# Mutations in a minibinder against an S24 family peptidase

Target, an S24 family peptidase from Enterobacterales: MKNTNMTVNERIRTRMRELGLKNKDLSNATKASKGTVSQWVNGGNGPSSQYITPLAKILQVTEQWLLQGGTRQTPLNNETHIRRVSKIPLLTFDQAGEWSDIMNQNPELVKSWITVSEELSPFAFAVIMDNDSMVSQSGSITIPEGATIIVDPEEKPITGKIVLSYLDDKITPTIKKLSIDGNSIYLIPLNSNYKSTQISKLNQIIGVCQQILFKLP

Starting binder: SEEELKKFEKTFIQNRIGNLERYKKKAKEAIKKGSEFAKEFLELIEKSLKNHKEELKELKEELAQ

All structures and outcomes here are model predictions, untested by experiment.

## Threonine in place of Ala27

The model suggested that threonine in place of the binder's Ala27 loosened binding. Neither sequence had a reliable placement on the target, so contacts could not explain the difference. The starting design remained the incumbent, the best so far.

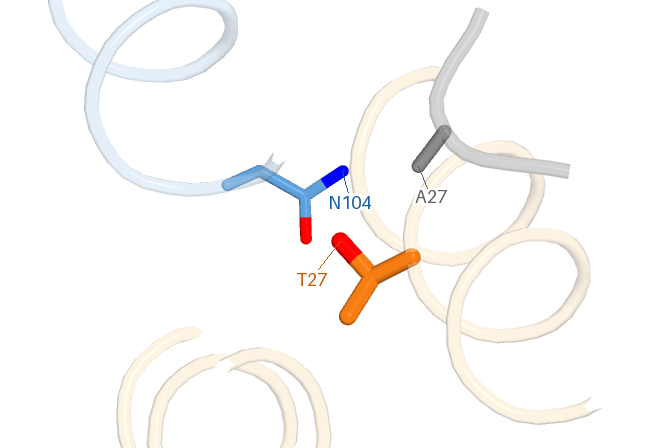
Threonine in place of Ala27 near target Asn104, with the old side chain gray, the new one orange and target residues blue. These views use one predicted model apiece and draw its polar contacts as dashes; a bond that most other predictions lack is treated as absent in the text.

## Tyrosine in place of Ile45

Tyrosine in place of Ile45 probably left the binder holding the target more tightly. A credible complex emerged, with this second-helix residue lying against target Trp99, Asn104 and Phe123 and hydrogen-bonding to Asn104. Tyrosine's aromatic ring and hydroxyl plausibly suited this partly polar patch. The variant became the incumbent.

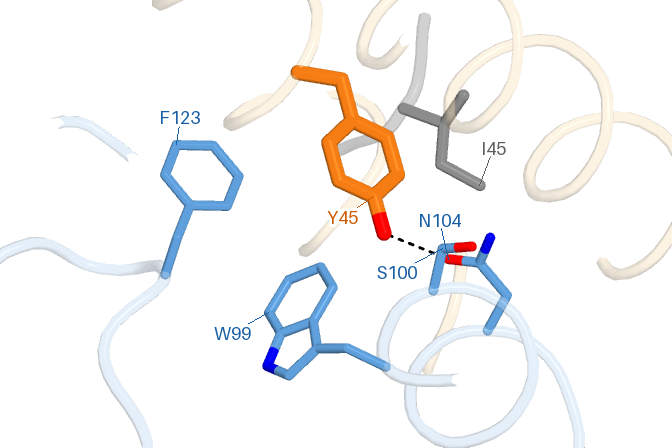
Tyrosine in place of Ile45, with target Trp99, Ser100, Asn104 and Phe123.

## Asparagine, tryptophan and aspartate in place of Ala27, Glu43 and Leu44

Asparagine in place of Ala27, tryptophan in place of Glu43 and aspartate in place of Leu44 were together a large predicted gain. The binder shifted, and Asn27 hydrogen-bonded to target Asn104, which alanine had only grazed. Trp43 reached target Met6, whereas glutamate had no lasting partner. Asp44 kept leucine's contact with target Pro122 but lost Phe123. All three were carried forward, their individual contributions unknown.

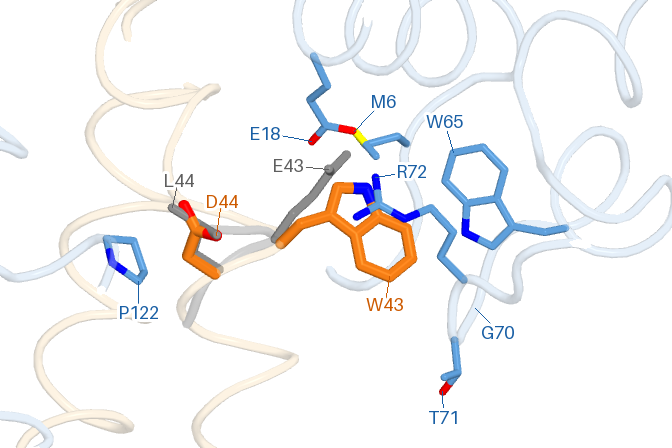
Tryptophan in place of Glu43 and aspartate in place of Leu44, with target residues including Met6 and Pro122.

## Alanine in place of Phe37

The variant with alanine in place of Phe37 was expected to bind far less tightly than the incumbent. The second-helix phenylalanine had rested against target Met103, Pro107 and Trp113, while alanine reached only Pro107. Lost nonpolar contact may have contributed, though contacts elsewhere also changed.

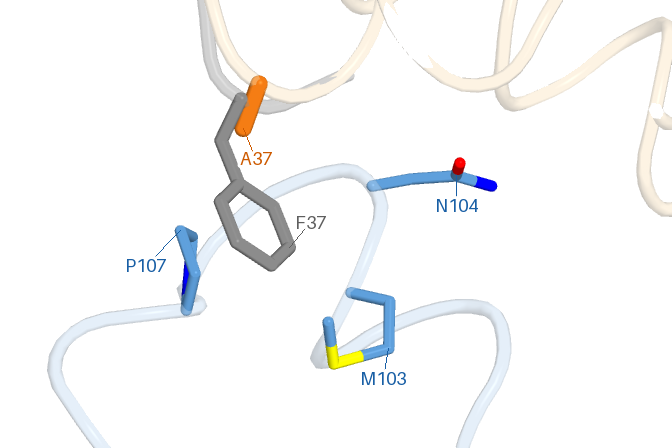
Alanine in place of Phe37, with target Met103, Asn104 and Pro107.

## Tryptophan in place of His52

The modeled complex suggested that tryptophan in place of His52 tightened binding. Both residues hydrogen-bonded to target Glu154, but in the shifted complex tryptophan also lay against Glu154 and Lys156. Its larger ring probably added buried surface while preserving a hydrogen-bond donor. This variant became the incumbent.

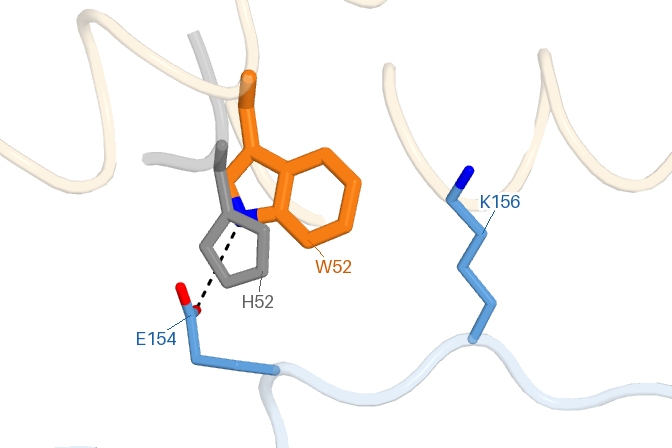
Tryptophan in place of His52, with target Glu154 and Lys156.

## Valine and leucine in place of Ile13 and Glu36

Valine in place of Ile13, with leucine in place of Glu36, probably weakened binding. Neither position touched the target consistently, before or after, so direct contacts offered no explanation. The binder moved, exchanging some contacts elsewhere for others.

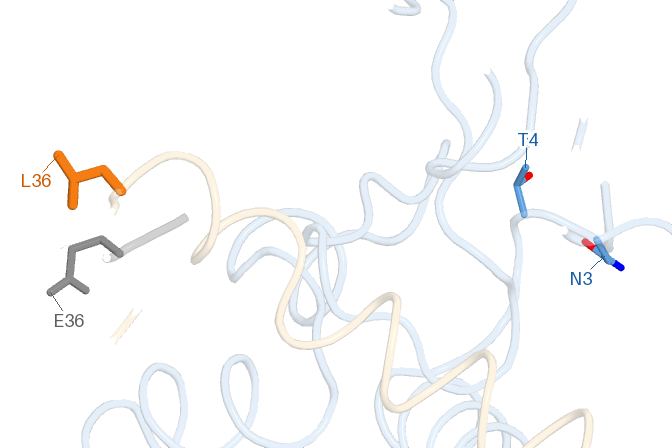
Leucine in place of Glu36, with target Asn3 and Thr4.

## Glutamine and proline in place of Arg16 and Glu36

Glutamine in place of Arg16 and proline in place of Glu36 were a predicted loss for binding. Arginine, on the first helix, had touched target Pro153 and formed a salt bridge with Glu154. Glutamine instead hydrogen-bonded to Glu154 and the Pro153 backbone, while position 36 stayed clear of the target. The lost charge pairing or proline's backbone constraint could have been responsible.

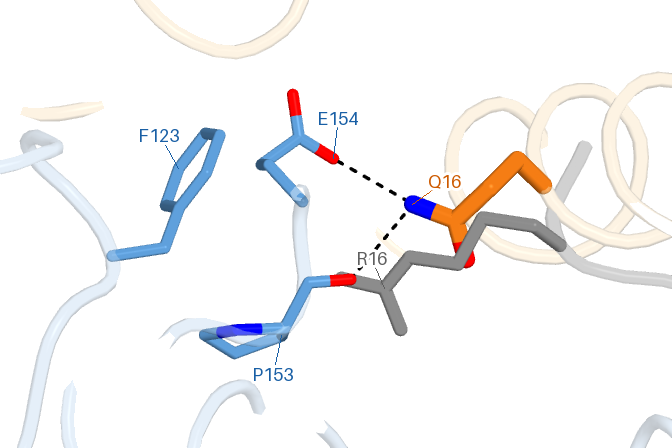
Glutamine in place of Arg16, with target Phe123, Pro153 and Glu154.

## Methionine in place of Phe37

The variant with methionine in place of Phe37 was expected to bind much more weakly. Methionine still touched target Met103, Pro107 and Trp113, so local contacts did not explain the loss. The binder shifted, and perhaps a flexible chain supported this arrangement less well than a rigid ring.

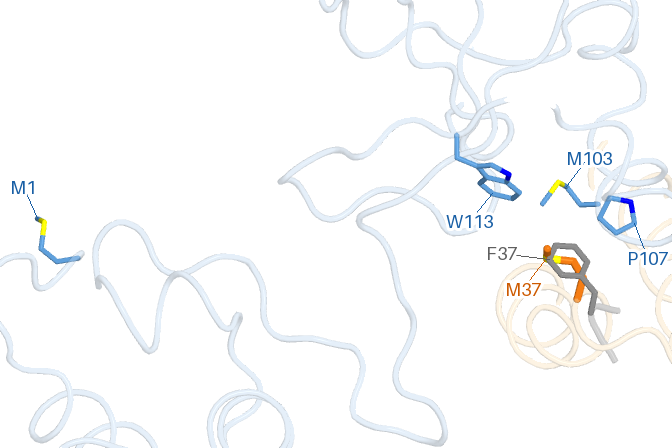
Methionine in place of Phe37, with target Met1, Met103, Pro107 and Trp113.

## Lysine, valine and arginine in place of Leu20, Phe37 and Lys47

The model suggested that lysine in place of Leu20, valine in place of Phe37 and arginine in place of Lys47 left binding about unchanged. Position 20 traded contact with target Phe123 for a salt bridge to Glu154. Val37 kept target Met103 and Pro107 but lost Trp113, and position 47 had no persistent partner either way. The new bridge or the binder's repositioning may have offset the missing ring, so Phe37 was not indispensable in every setting. The incumbent stayed.

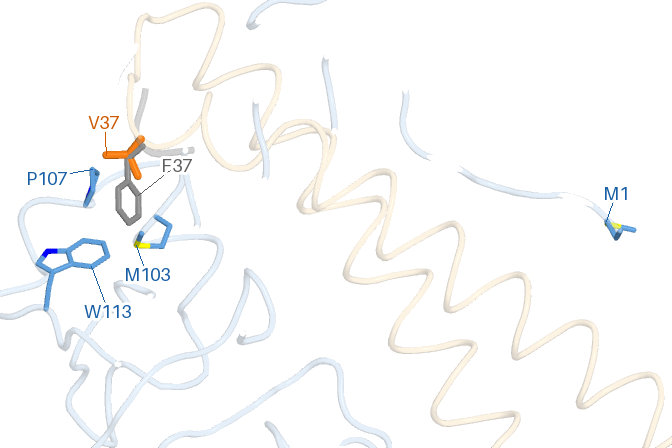
Valine in place of Phe37, with target Met1, Met103, Pro107 and Trp113.

## Alanine in place of Glu36

Alanine in place of Glu36 probably left the binder holding about as tightly. Neither side chain engaged the target, consistent with a position outside the interface. The incumbent kept glutamate.

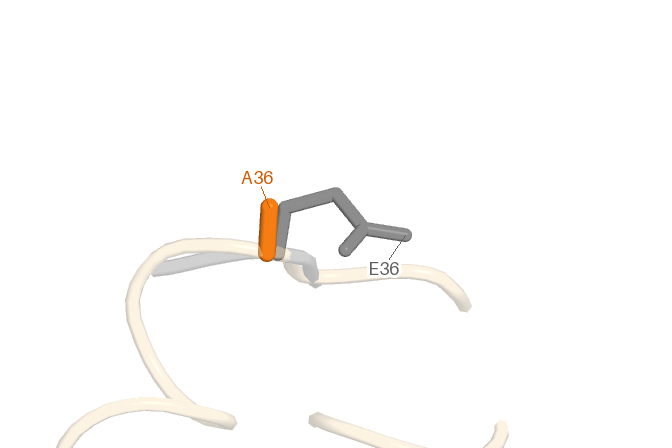
Alanine in place of Glu36, with no target residue close enough to be drawn.

## Glutamate and glutamine in place of Phe12 and Arg16

Glutamate in place of Phe12, with glutamine in place of Arg16, was a large predicted loss. Phe12 had lain against target Lys156 and Pro157, and Arg16 had paired with Glu154. The variant had no reliable placement. Removing a ring and a positive charge while adding an acid near target Glu154 and Glu155 plausibly undermined this part of the interface.

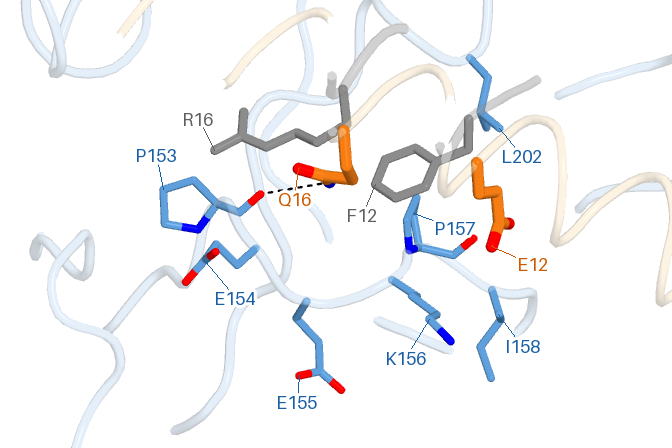
Glutamate in place of Phe12 and glutamine in place of Arg16, with target residues including Glu154, Glu155, Lys156 and Pro157.

## Glutamine in place of Trp52

The variant with glutamine in place of Trp52 was expected to bind far less tightly, and the model could not place it with confidence. Glutamine can donate a hydrogen bond but lacks the broad ring that had covered target Glu154 and Lys156. Together with the histidine comparison, this suggested that ring surface mattered here.

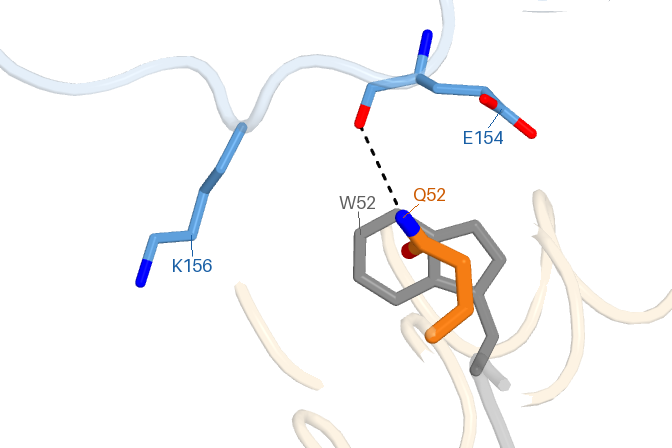
Glutamine in place of Trp52, with target Glu154 and Lys156.

## Proline in place of Ser48

The model suggested that proline in place of Ser48 greatly loosened binding, leaving no dependable complex. Serine had sat against target Phe123 and hydrogen-bonded to Glu154. Proline has no hydrogen-bond donor and may also have distorted the second helix.

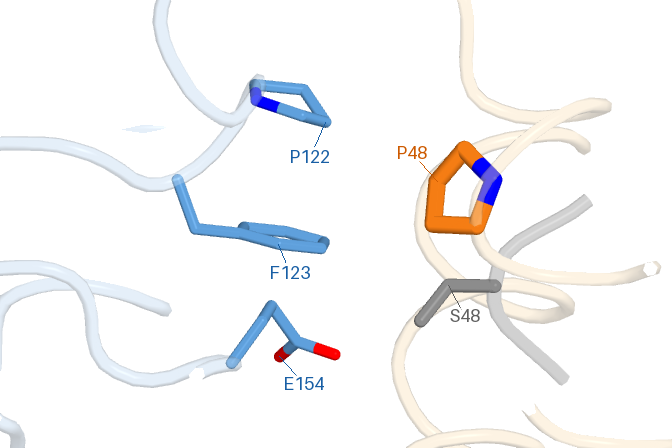
Proline in place of Ser48, with target Pro122, Phe123 and Glu154.

## Glutamate and leucine in place of Tyr23 and Phe41

Glutamate in place of Tyr23 and leucine in place of Phe41 probably tightened binding. Position 23 stayed against target Ser100 but lost a backbone hydrogen bond with Asn104. Leu41 preserved the nonpolar contacts with target Trp99 and Met103. As the binder shifted, its Ser35 gained a hydrogen bond to the target's Asn104 backbone, although weaker variants had also formed that bond. The contacts did not clearly explain the gain. Both mutations entered the incumbent.

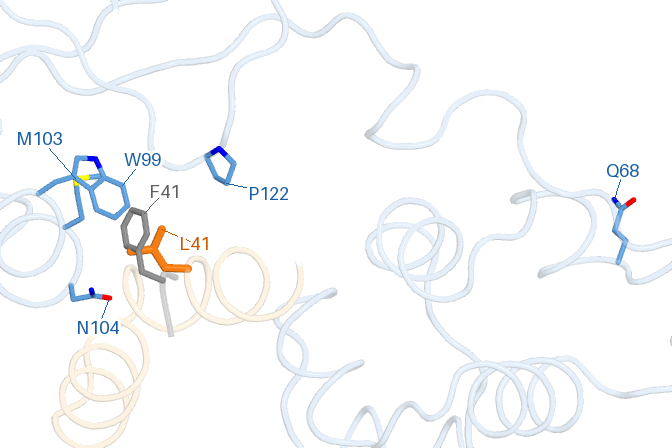
Leucine in place of Phe41, with target residues including Trp99, Met103 and Asn104.

## Arginine in place of Trp43

Arginine in place of Trp43 was predicted to be roughly binding-neutral. Tryptophan no longer had a steady partner on the target, and arginine found none. Its earlier contact with target Met6 thus appeared dispensable by this stage. The incumbent retained tryptophan.

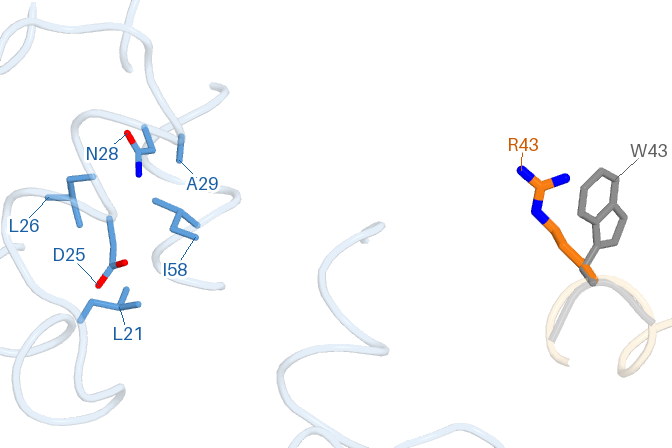
Arginine in place of Trp43, with target residues including Leu21, Asp25 and Ile58.

## Phenylalanine in place of Arg16

The variant with phenylalanine in place of Arg16 was expected to bind much less tightly. The ring touched target Pro153 and Glu154 but could not reproduce the salt bridge. The binder also shifted, bringing its Glu23 near the like-charged target Asp101. Along with both glutamine variants, this pointed to a preference for positive charge at position 16.

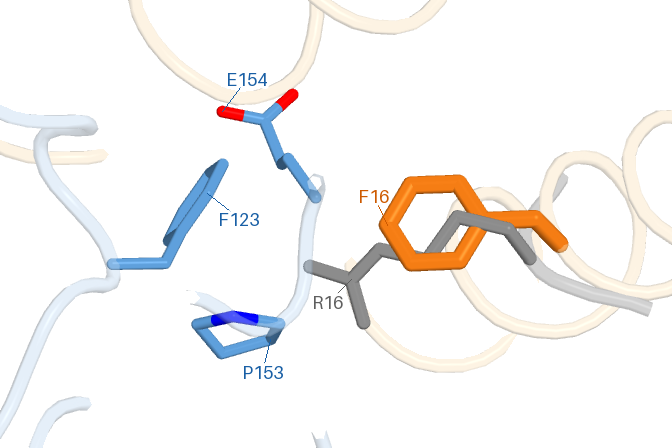
Phenylalanine in place of Arg16, with target Phe123, Pro153 and Glu154.

## Lysine, glutamine and lysine in place of Glu23, Glu46 and Glu55

The model suggested that lysine in place of Glu23, glutamine in place of Glu46 and lysine in place of Glu55 sharply weakened binding. Lys23 merely brushed target Ser100 and its neighbors, and position 46 remained out of contact. At position 55, a salt bridge with target Lys156 gave way to a glancing approach between like charges. That reversal was a plausible cause, though it was never tried alone.

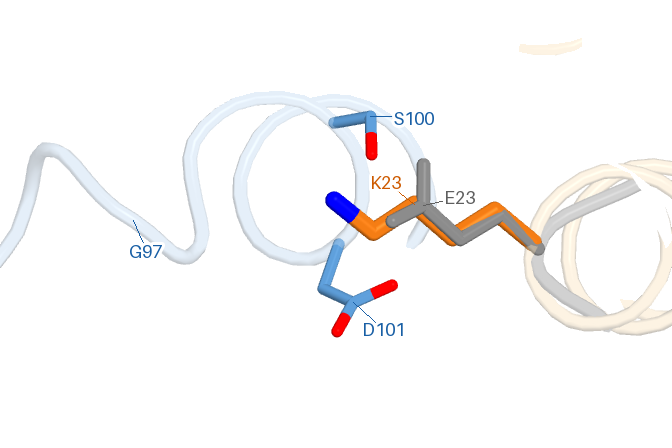
Lysine in place of Glu23, with target Gly97, Ser100 and Asp101.

## The final design and what the target wants

The best design carried Glu23, Asn27, Leu41, Trp43, Asp44, Tyr45 and Trp52. It was predicted to bind far better than the start, through a confidently modeled interface.

Final binder: SEEELKKFEKTFIQNRIGNLEREKKKNKEAIKKGSEFAKELLWDYEKSLKNWKEELKELKEELAQ

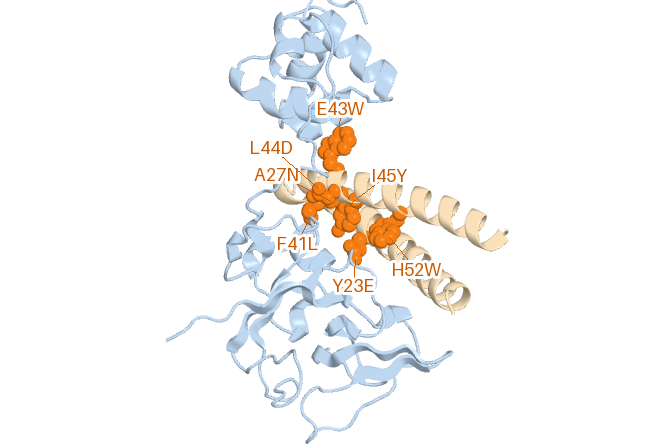
The final complex, with the target pale blue, the binder pale orange and side chains differing from the start as orange spheres.

Along the target's loop from Pro153 to Pro157, the predictions favored rings combined with complementary polar groups. Binder Arg16, Ser48 and Trp52 supplied a positive charge and hydrogen-bond donors for target Glu154. Binder Glu9 and Glu55 paired with target Lys156, which the rings of Phe12 and Trp52 also covered. Single mutations supported positions 16, 48 and 52, while the evidence for 12 and 55 came from combinations, and position 9 was never varied.

Around target Trp99, Met103, Trp113 and Phe123, the predictions favored nonpolar contact: phenylalanine at binder position 37, a hydrophobic residue such as leucine at 41, and tyrosine at 45. Binder Tyr45 and Asn27 also provided hydrogen bonds to target Asn104. Positions 36 and 43 tolerated the single substitutions tried.

The predictions argued against removing the charge at 16, losing the large ring at 52, putting proline at 48, or substituting alanine or methionine alone at 37. More tentatively, they disfavored an acid at 12 and a positive charge at 55.